# Fitting a minibinder to a Candida Alba-like domain

This site poses a problem of mixed chemistry: hydrophobic side chains on helices and strands lie beside charged ones, so a binder must cover the former without stranding the latter. The target is a DNA/RNA-binding Alba-like domain-containing protein from Candida, and the binder has 81 residues. All structures and binding effects here are computed, and none is measured.

Target sequence: MSKSTLDTEYLNQVKGVELELTRKVLKDDSQSELVKTFKITKNDSMKNKIEAILKYINDDKIILMSGLSNSVSKLISICEIVKSKQEGQTLYQYNSLLHIDSTVNPNHKPKQQSETTTNDKHDEEKAVLEEINGSKVFTLPVMYIILTKNPIIHQIELSNWTKQS

Starting binder: SRKEFFERIIKIAIKIFGAPAGGEDSKDEAYKEYGEKYLKDNEEAKEDFVDNFRDNLKELLPDDYADELKKLARRLLGLSN

Predicted starting complex, target first:
Amino acid sequence: MSKSTLDTEYLNQVKGVELELTRKVLKDDSQSELVKTFKITKNDSMKNKIEAILKYINDDKIILMSGLSNSVSKLISICEIVKSKQEGQTLYQYNSLLHIDSTVNPNHKPKQQSETTTNDKHDEEKAVLEEINGSKVFTLPVMYIILTKNPIIHQIELSNWTKQS
Amino acid sequence: SRKEFFERIIKIAIKIFGAPAGGEDSKDEAYKEYGEKYLKDNEEAKEDFVDNFRDNLKELLPDDYADELKKLARRLLGLSN
Repeated sequence: MSKSTLDTEYLNQVKGVELELTRKVLKDDSQSELVKTFKITKNDSMKNKIEAILKYINDDKIILMSGLSNSVSKLISICEIVKSKQEGQTLYQYNSLLHIDSTVNPNHKPKQQSETTTNDKHDEEKAVLEEINGSKVFTLPVMYIILTKNPIIHQIELSNWTKQS
Repeated sequence: SRKEFFERIIKIAIKIFGAPAGGEDSKDEAYKEYGEKYLKDNEEAKEDFVDNFRDNLKELLPDDYADELKKLARRLLGLSN
């Protein structure tokens, strides 16, 4: 079941990113609610998500947002609209771009039907997966955005993230 | 107020899809890595990204406004009209 495997792999990756960020933010367990995680899906209401994120930003939370593949457009749109609504306040943004390899084409369109060949080191890993699965493997982007007005973010090591001006 | 929101979304579209779209060097684009890796030389991905952008905005804007933003996004990505 490739869809169930993709969902599980995505949830595990999100949880790993969330745990790593939470550990860096918290010096002990007393502040476990400081990080609020939003997994943005294609079907999420734009208005409801924007309102929820604004509430937590105004409560000085650190927002971790994620978007898989087709949800990246919605993730970025939500982030930019939130920033637009917070003009006059300093919002800090950090981005991270990861990926997941899948045998399910998330666009539901037949994109290619030919046998695939690979050219890169990532392609070596992809080729092994195609041999094991017996089908084409798609590299799916997973974008992560940290958004917050809380100045504690400056005290956290985020070298794996790209700061957005 | 509705026109003010539309103008904000125009600025956002320019930031997301901005000229030069899909990998102009030397720019601190907000989402440059995503664009370079997944959009730059892939017209189908660009089309899907624009369609998703329009669909996301139809919840917030009248259809006419969302369609105009799609036209702008297509132009910024260098897609045919």

Each step alters the template, meaning the best design so far. Substitutions are always in the binder, and target residues are marked as such.

## The central helical surface

Problem 1. Binder Y31 lies against target I76, E80 and M143, hydrogen-bonding to target E80 and Q93; loop residue N42 has no steady contact. What is the net effect of Y31→F/N42→D?

Solution. A predicted loss in binding. F31 touches target I76, N95 and M143 but forms neither hydrogen bond, while D42 grazes target Q113. The missing hydroxyl is the likely cost, though it is not tested alone.

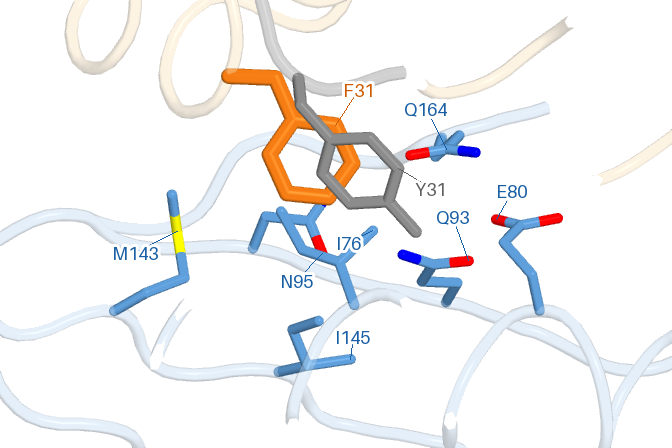
Y31→F near target I76, E80, Q93 and M143, with the old side chain gray, the new one orange and target residues blue. Here and below, any dashes link polar atoms that lie close in one sampled model; the text goes by what most predictions agree on, which may be fewer bonds.

Problem 2. Binder I12, in helix 1, rests on target E80 and I81; E33, in helix 2, rests on target L97. If the template acquires I12→L/E33→R, which way does binding move?

Solution. Sharply downward, the prediction says. No reliable bound arrangement emerges, so contacts cannot distinguish altered branching from charge reversal as the cause.

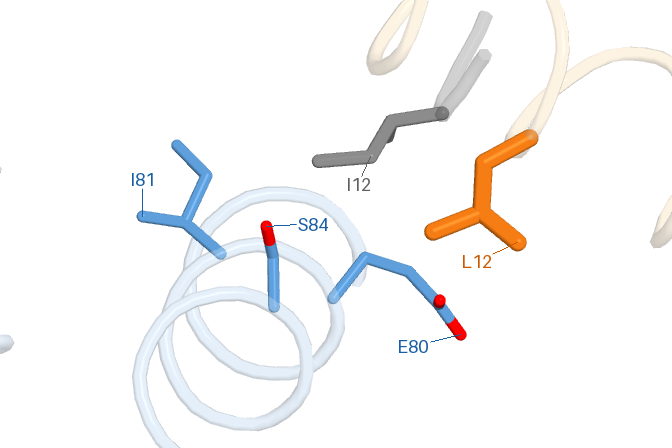
I12→L, overlaid on the earlier pose, beside target E80, I81 and S84.

Problem 3. In helix 3, binder F53 shares a backbone hydrogen bond with target S73, and L60 touches target M46. Is binding impaired by F53→W/L60→V?

Solution. No, predicted binding is roughly preserved, and the template stays. W53 skims target S73 and S77, and V60 meets target I81. Binder R8 gains a salt bridge to target E80 as K15 loses its own, a trade that may balance out.

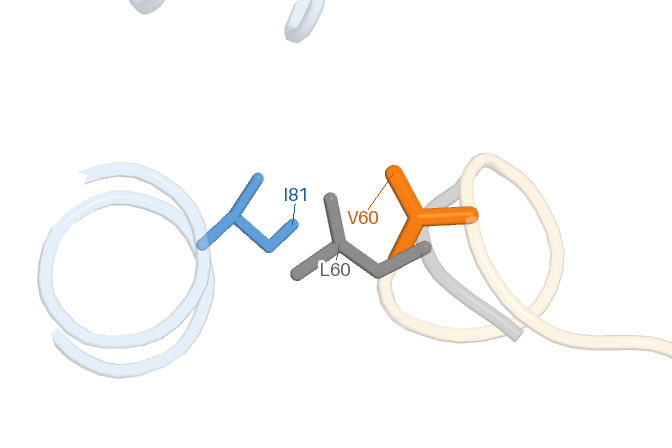
L60→V beside target I81, with the old binder overlaid on the new pose.

## The charged flanks

Problem 4. Binder R8 brushes target S84 and K85, while N56 sits against target M46 and K74. What is the net effect of R8→K/N56→D?

Solution. A predicted gain, and both substitutions enter the template. D56 keeps those neighbors and adds a salt bridge to target K74; K8 remains marginal. A carboxylate of asparagine's size facing a lysine plausibly explains the gain, although neither substitution is isolated.

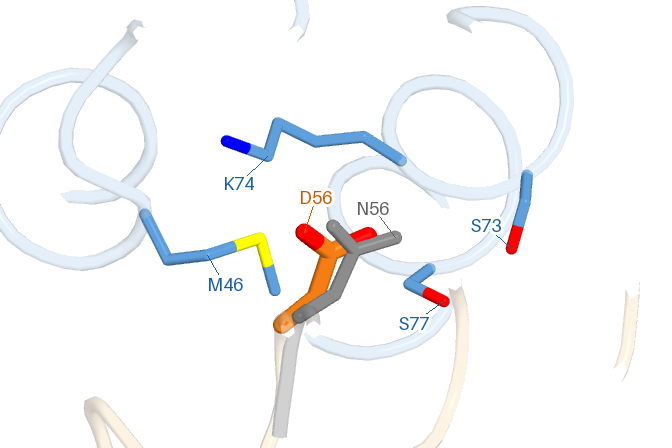
N56→D among target M46, S73, K74 and S77.

Problem 5. Binder K15 forms a salt bridge with target E80, near the like charge of target K83; F49 touches target S73 and I76. With K15→G/F49→Y, where would binding go?

Solution. Far downward, most likely. The binder shifts, Y49 hydrogen-bonds to target S77, and G15 makes no lasting contact. Binder I16 and Y31 also leave target E80. Losing the salt bridge probably contributes, and glycine may loosen the helix.

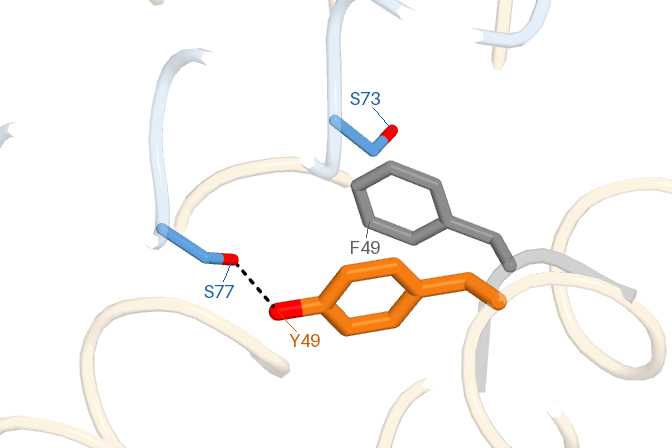
F49→Y near target S73 and S77, with the old binder overlaid on the new pose.

Problem 6. Binder K15 pairs with target E80, and Y38 covers target L97 and P141. Is binding impaired by K15→R/Y38→F?

Solution. Yes, severely in the prediction, which finds no dependable placement. Arginine keeps the charge and phenylalanine the ring, so lysine's shape or tyrosine's hydroxyl may matter.

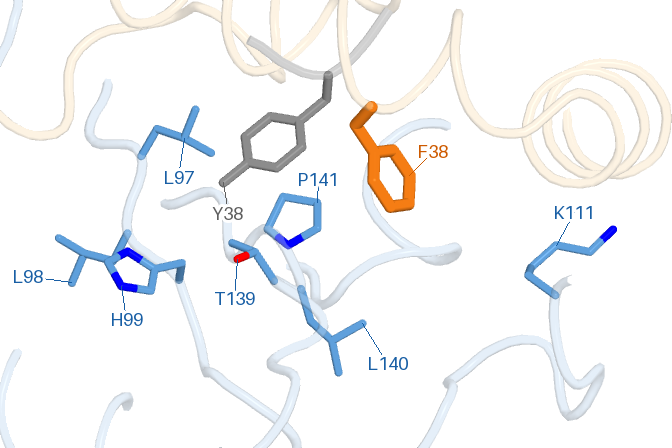
Y38→F near target L97, T139 and P141.

## The strand surface and neighboring loops

Problem 7. Binder E33 touches target L97, and Y34 spans target V72, L97, P141 and M143. What is the net effect of E33→L/Y34→V?

Solution. A net loss in predicted binding. L33 only grazes target L97, and V34 retains just target V72. Valine seems too small to cover the hydrophobic patch beneath the ring.

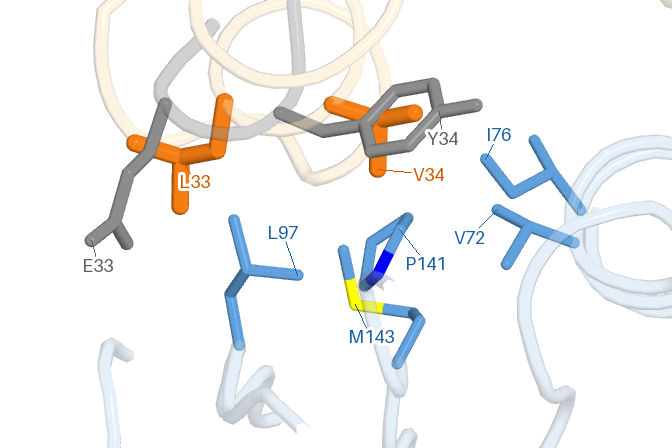
E33→L/Y34→V over target V72, L97, P141 and M143.

Problem 8. In helix 3, binder E44 has no steady partner, and N52 lightly touches target K42, N70 and S73. Should the template acquire E44→Y/N52→Q, which way would binding move?

Solution. Steeply downward, by prediction. Y44 reaches target N107, K109, K111 and F138, and Q52 meets target K42, but binder I12, K15 and I16 lose packing on target I81 or E80. Peripheral contacts apparently cannot replace that grip.

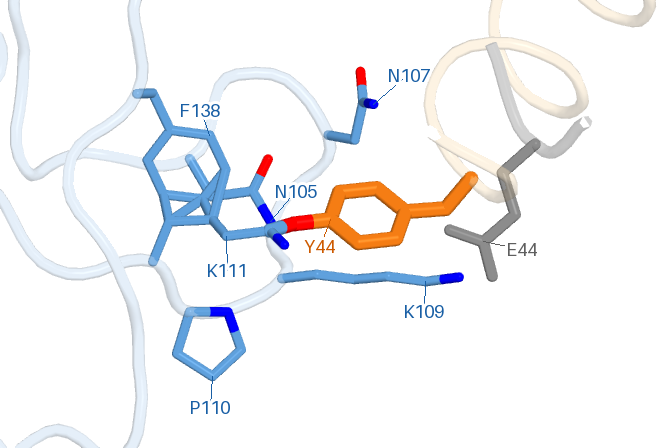
E44→Y near target N107, K109, K111 and F138.

Problem 9. Binder E33 touches target L97; E59 lies against target S45 and M46, hydrogen-bonding to the latter's backbone. Is binding impaired by E33→L/E59→V?

Solution. Yes, predicted binding collapses, leaving no trustworthy complex. E33→L allowed a bound arrangement in step 7, so suspicion falls on V59, whose side chain cannot hydrogen-bond.

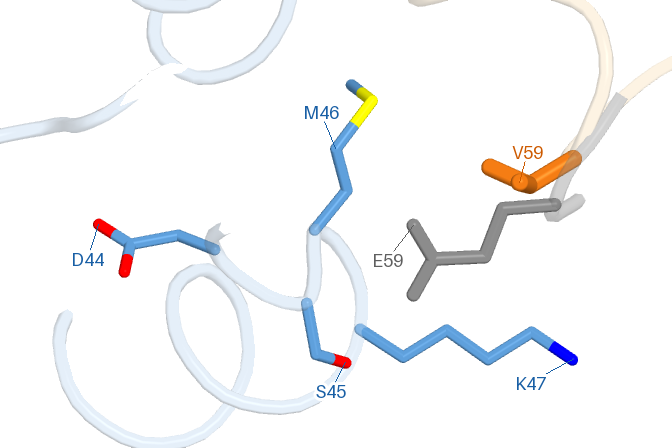
E59→V near target D44, S45, M46 and K47.

## The outer edge

Problem 10. Neither binder R2, in helix 1, nor D41, in a loop, steadily touches the target. What is the net effect of R2→K/D41→G?

Solution. A computed gain in binding, so both join the template. K2 remains out of contact and G41 just brushes target E115. The contacts do not explain this; relieved charge repulsion or an easier loop turn is conceivable.

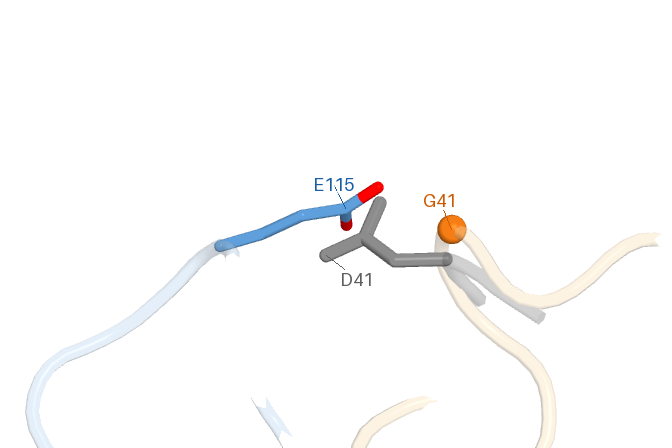
D41→G near target E115.

Problem 11. Binder I14 makes no steady contact; loop residue D28 touches target Q164 and lies near the like charge of target E80. With I14→V/D28→N, where would binding go?

Solution. Probably nowhere; the prediction stays about flat, and the template stands. V14 remains uninvolved and N28 only skims target Q164. Reduced repulsion may offset looser packing.

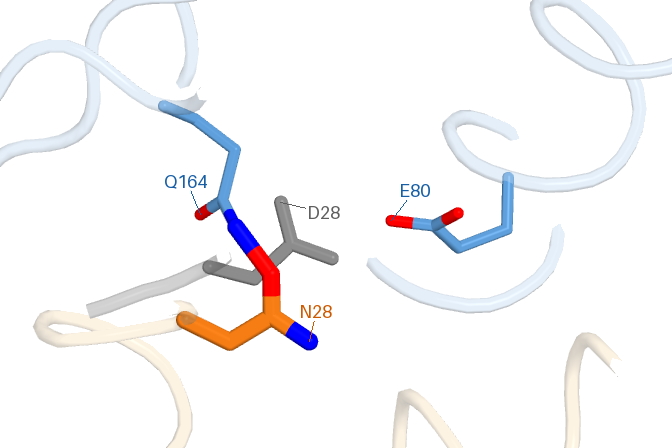
D28→N near target E80 and Q164.

## Where binder helices 1 and 3 meet the target

Problem 12. Binder I16 rests on target I76 and E80, and E59 hydrogen-bonds to the backbone of target M46. Is binding impaired by I16→L/E59→A?

Solution. Yes, heavily, in the model. The binder shifts, L16 keeps only target I76, and A59 disengages. Binder K15 and Y31 also lose packing on target E80. Together with step 9, this suggests position 59 needs its hydrogen-bond acceptor, though L16 may share responsibility.

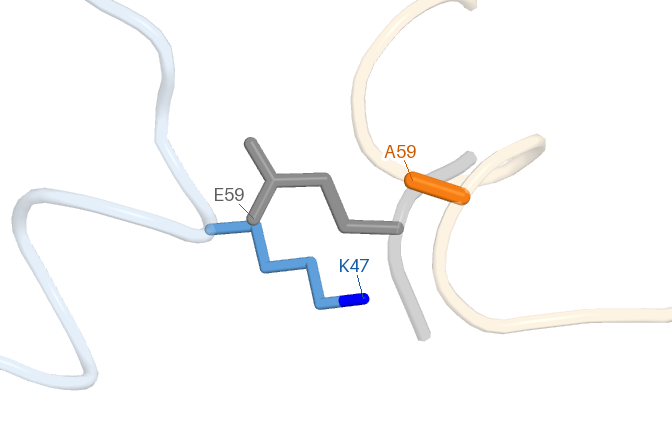
E59→A near target K47, with the old binder overlaid on the new pose.

Problem 13. Binder E29 touches target T162; in the present template, N52 hydrogen-bonds to target K42 and the backbone of target N70. What is the net effect of E29→R/N52→Y?

Solution. A large predicted loss, with no credible docking. Both glutamine and tyrosine may be too long for position 52, but the charge reversal at 29 could also contribute.

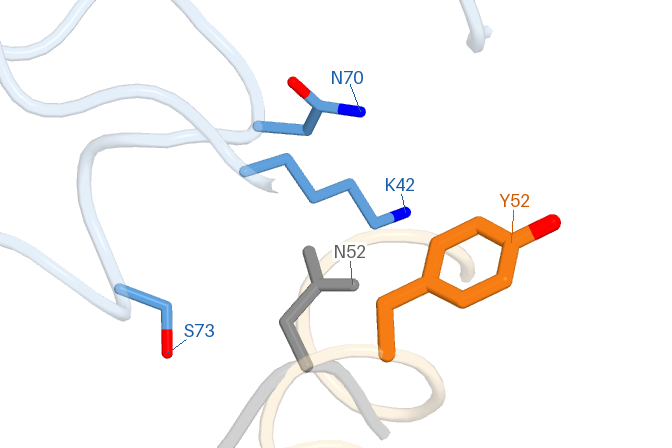
N52→Y, overlaid on the earlier pose, near target K42, N70 and S73.

Problem 14. Binder I12 and I16 together cover target I76, E80 and I81. If the template acquires I12→L/I16→E, which way does binding move?

Solution. Far downward, most likely, as no convincing complex forms. E16 would put negative charge beside target E80. Leucine accompanies losses at both positions too, hinting that isoleucine's shape matters.

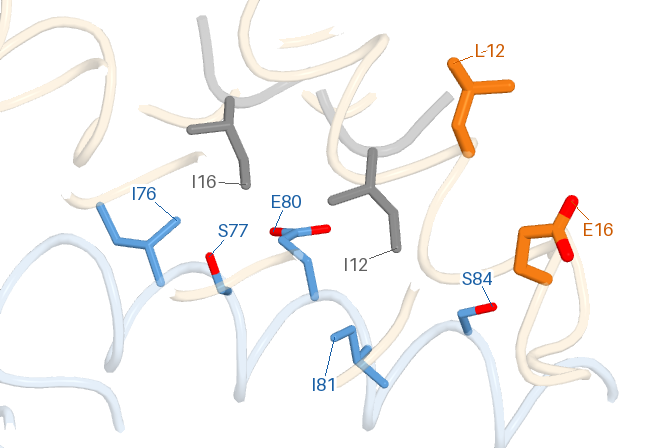
I12→L/I16→E, overlaid on the earlier pose, near target I76, E80 and I81.

Problem 15. Binder I12 touches target E80 and I81, and D56 forms a salt bridge with target K74. Is binding impaired by I12→A/D56→E?

Solution. Yes, greatly, according to the prediction, which cannot place the binder reliably. Alanine would give up isoleucine's close fit, and the longer glutamate may misplace its charge.

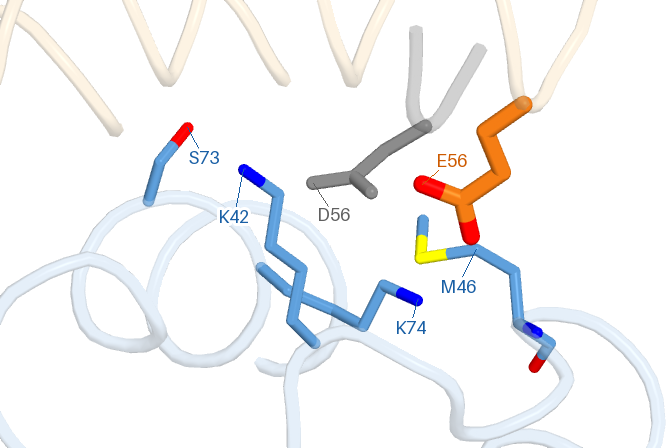
D56→E, overlaid on the earlier pose, near target M46, S73 and K74.

Problem 16. Binder K15 pairs with target E80, while N42 has no steady contact. What is the net effect of K15→A/N42→F?

Solution. A large predicted loss, with the bound arrangement unresolved. Glycine, arginine and alanine at position 15 all accompany steep losses, suggesting that lysine's geometry matters along with its charge.

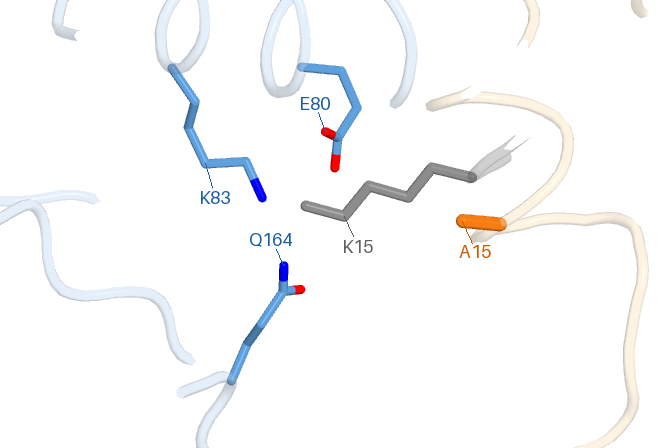
K15→A, overlaid on the earlier pose, near target E80, K83 and Q164.

## The assembled interface

The best design carries R2→K/R8→K/D41→G/N56→D, from steps 4 and 10. It has a confidently modelled interface and is predicted to bind far better than the start.

Final binder: SKKEFFEKIIKIAIKIFGAPAGGEDSKDEAYKEYGEKYLKGNEEAKEDFVDNFRDDLKELLPDDYADELKKLARRLLGLSN

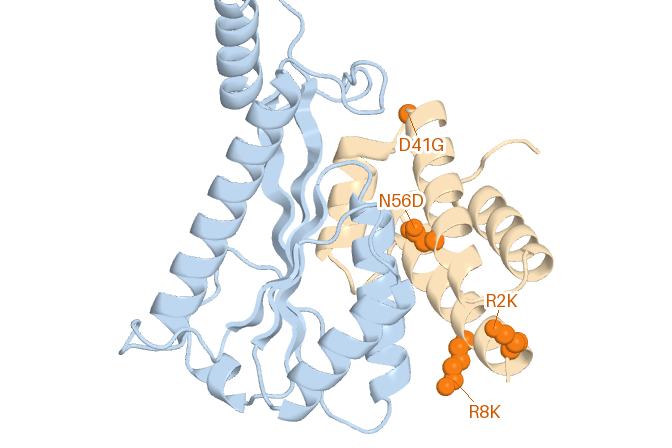
The final complex, with the target pale blue, the binder pale orange and side chains that differ from the start as orange spheres.

## What this target wants

Because substitutions come in pairs, preferences at single positions remain inferences. The predictions favor isoleucines at binder positions 12 and 16 over target I76, E80 and I81, with binder K15 and the Y31 hydroxyl satisfying target E80. Over the hydrophobic patch around target L97 and P141, they favor tyrosines at binder positions 34 and 38.

Along binder helix 3, they favor polar groups of the right length: N52 for target K42 and N70, D56 for target K74, and E59 for the backbone of target M46. They disfavor shrinking these anchors, placing an acid at binder position 16, trading central packing for peripheral contacts, and assuming that a similar side chain will fit equally well.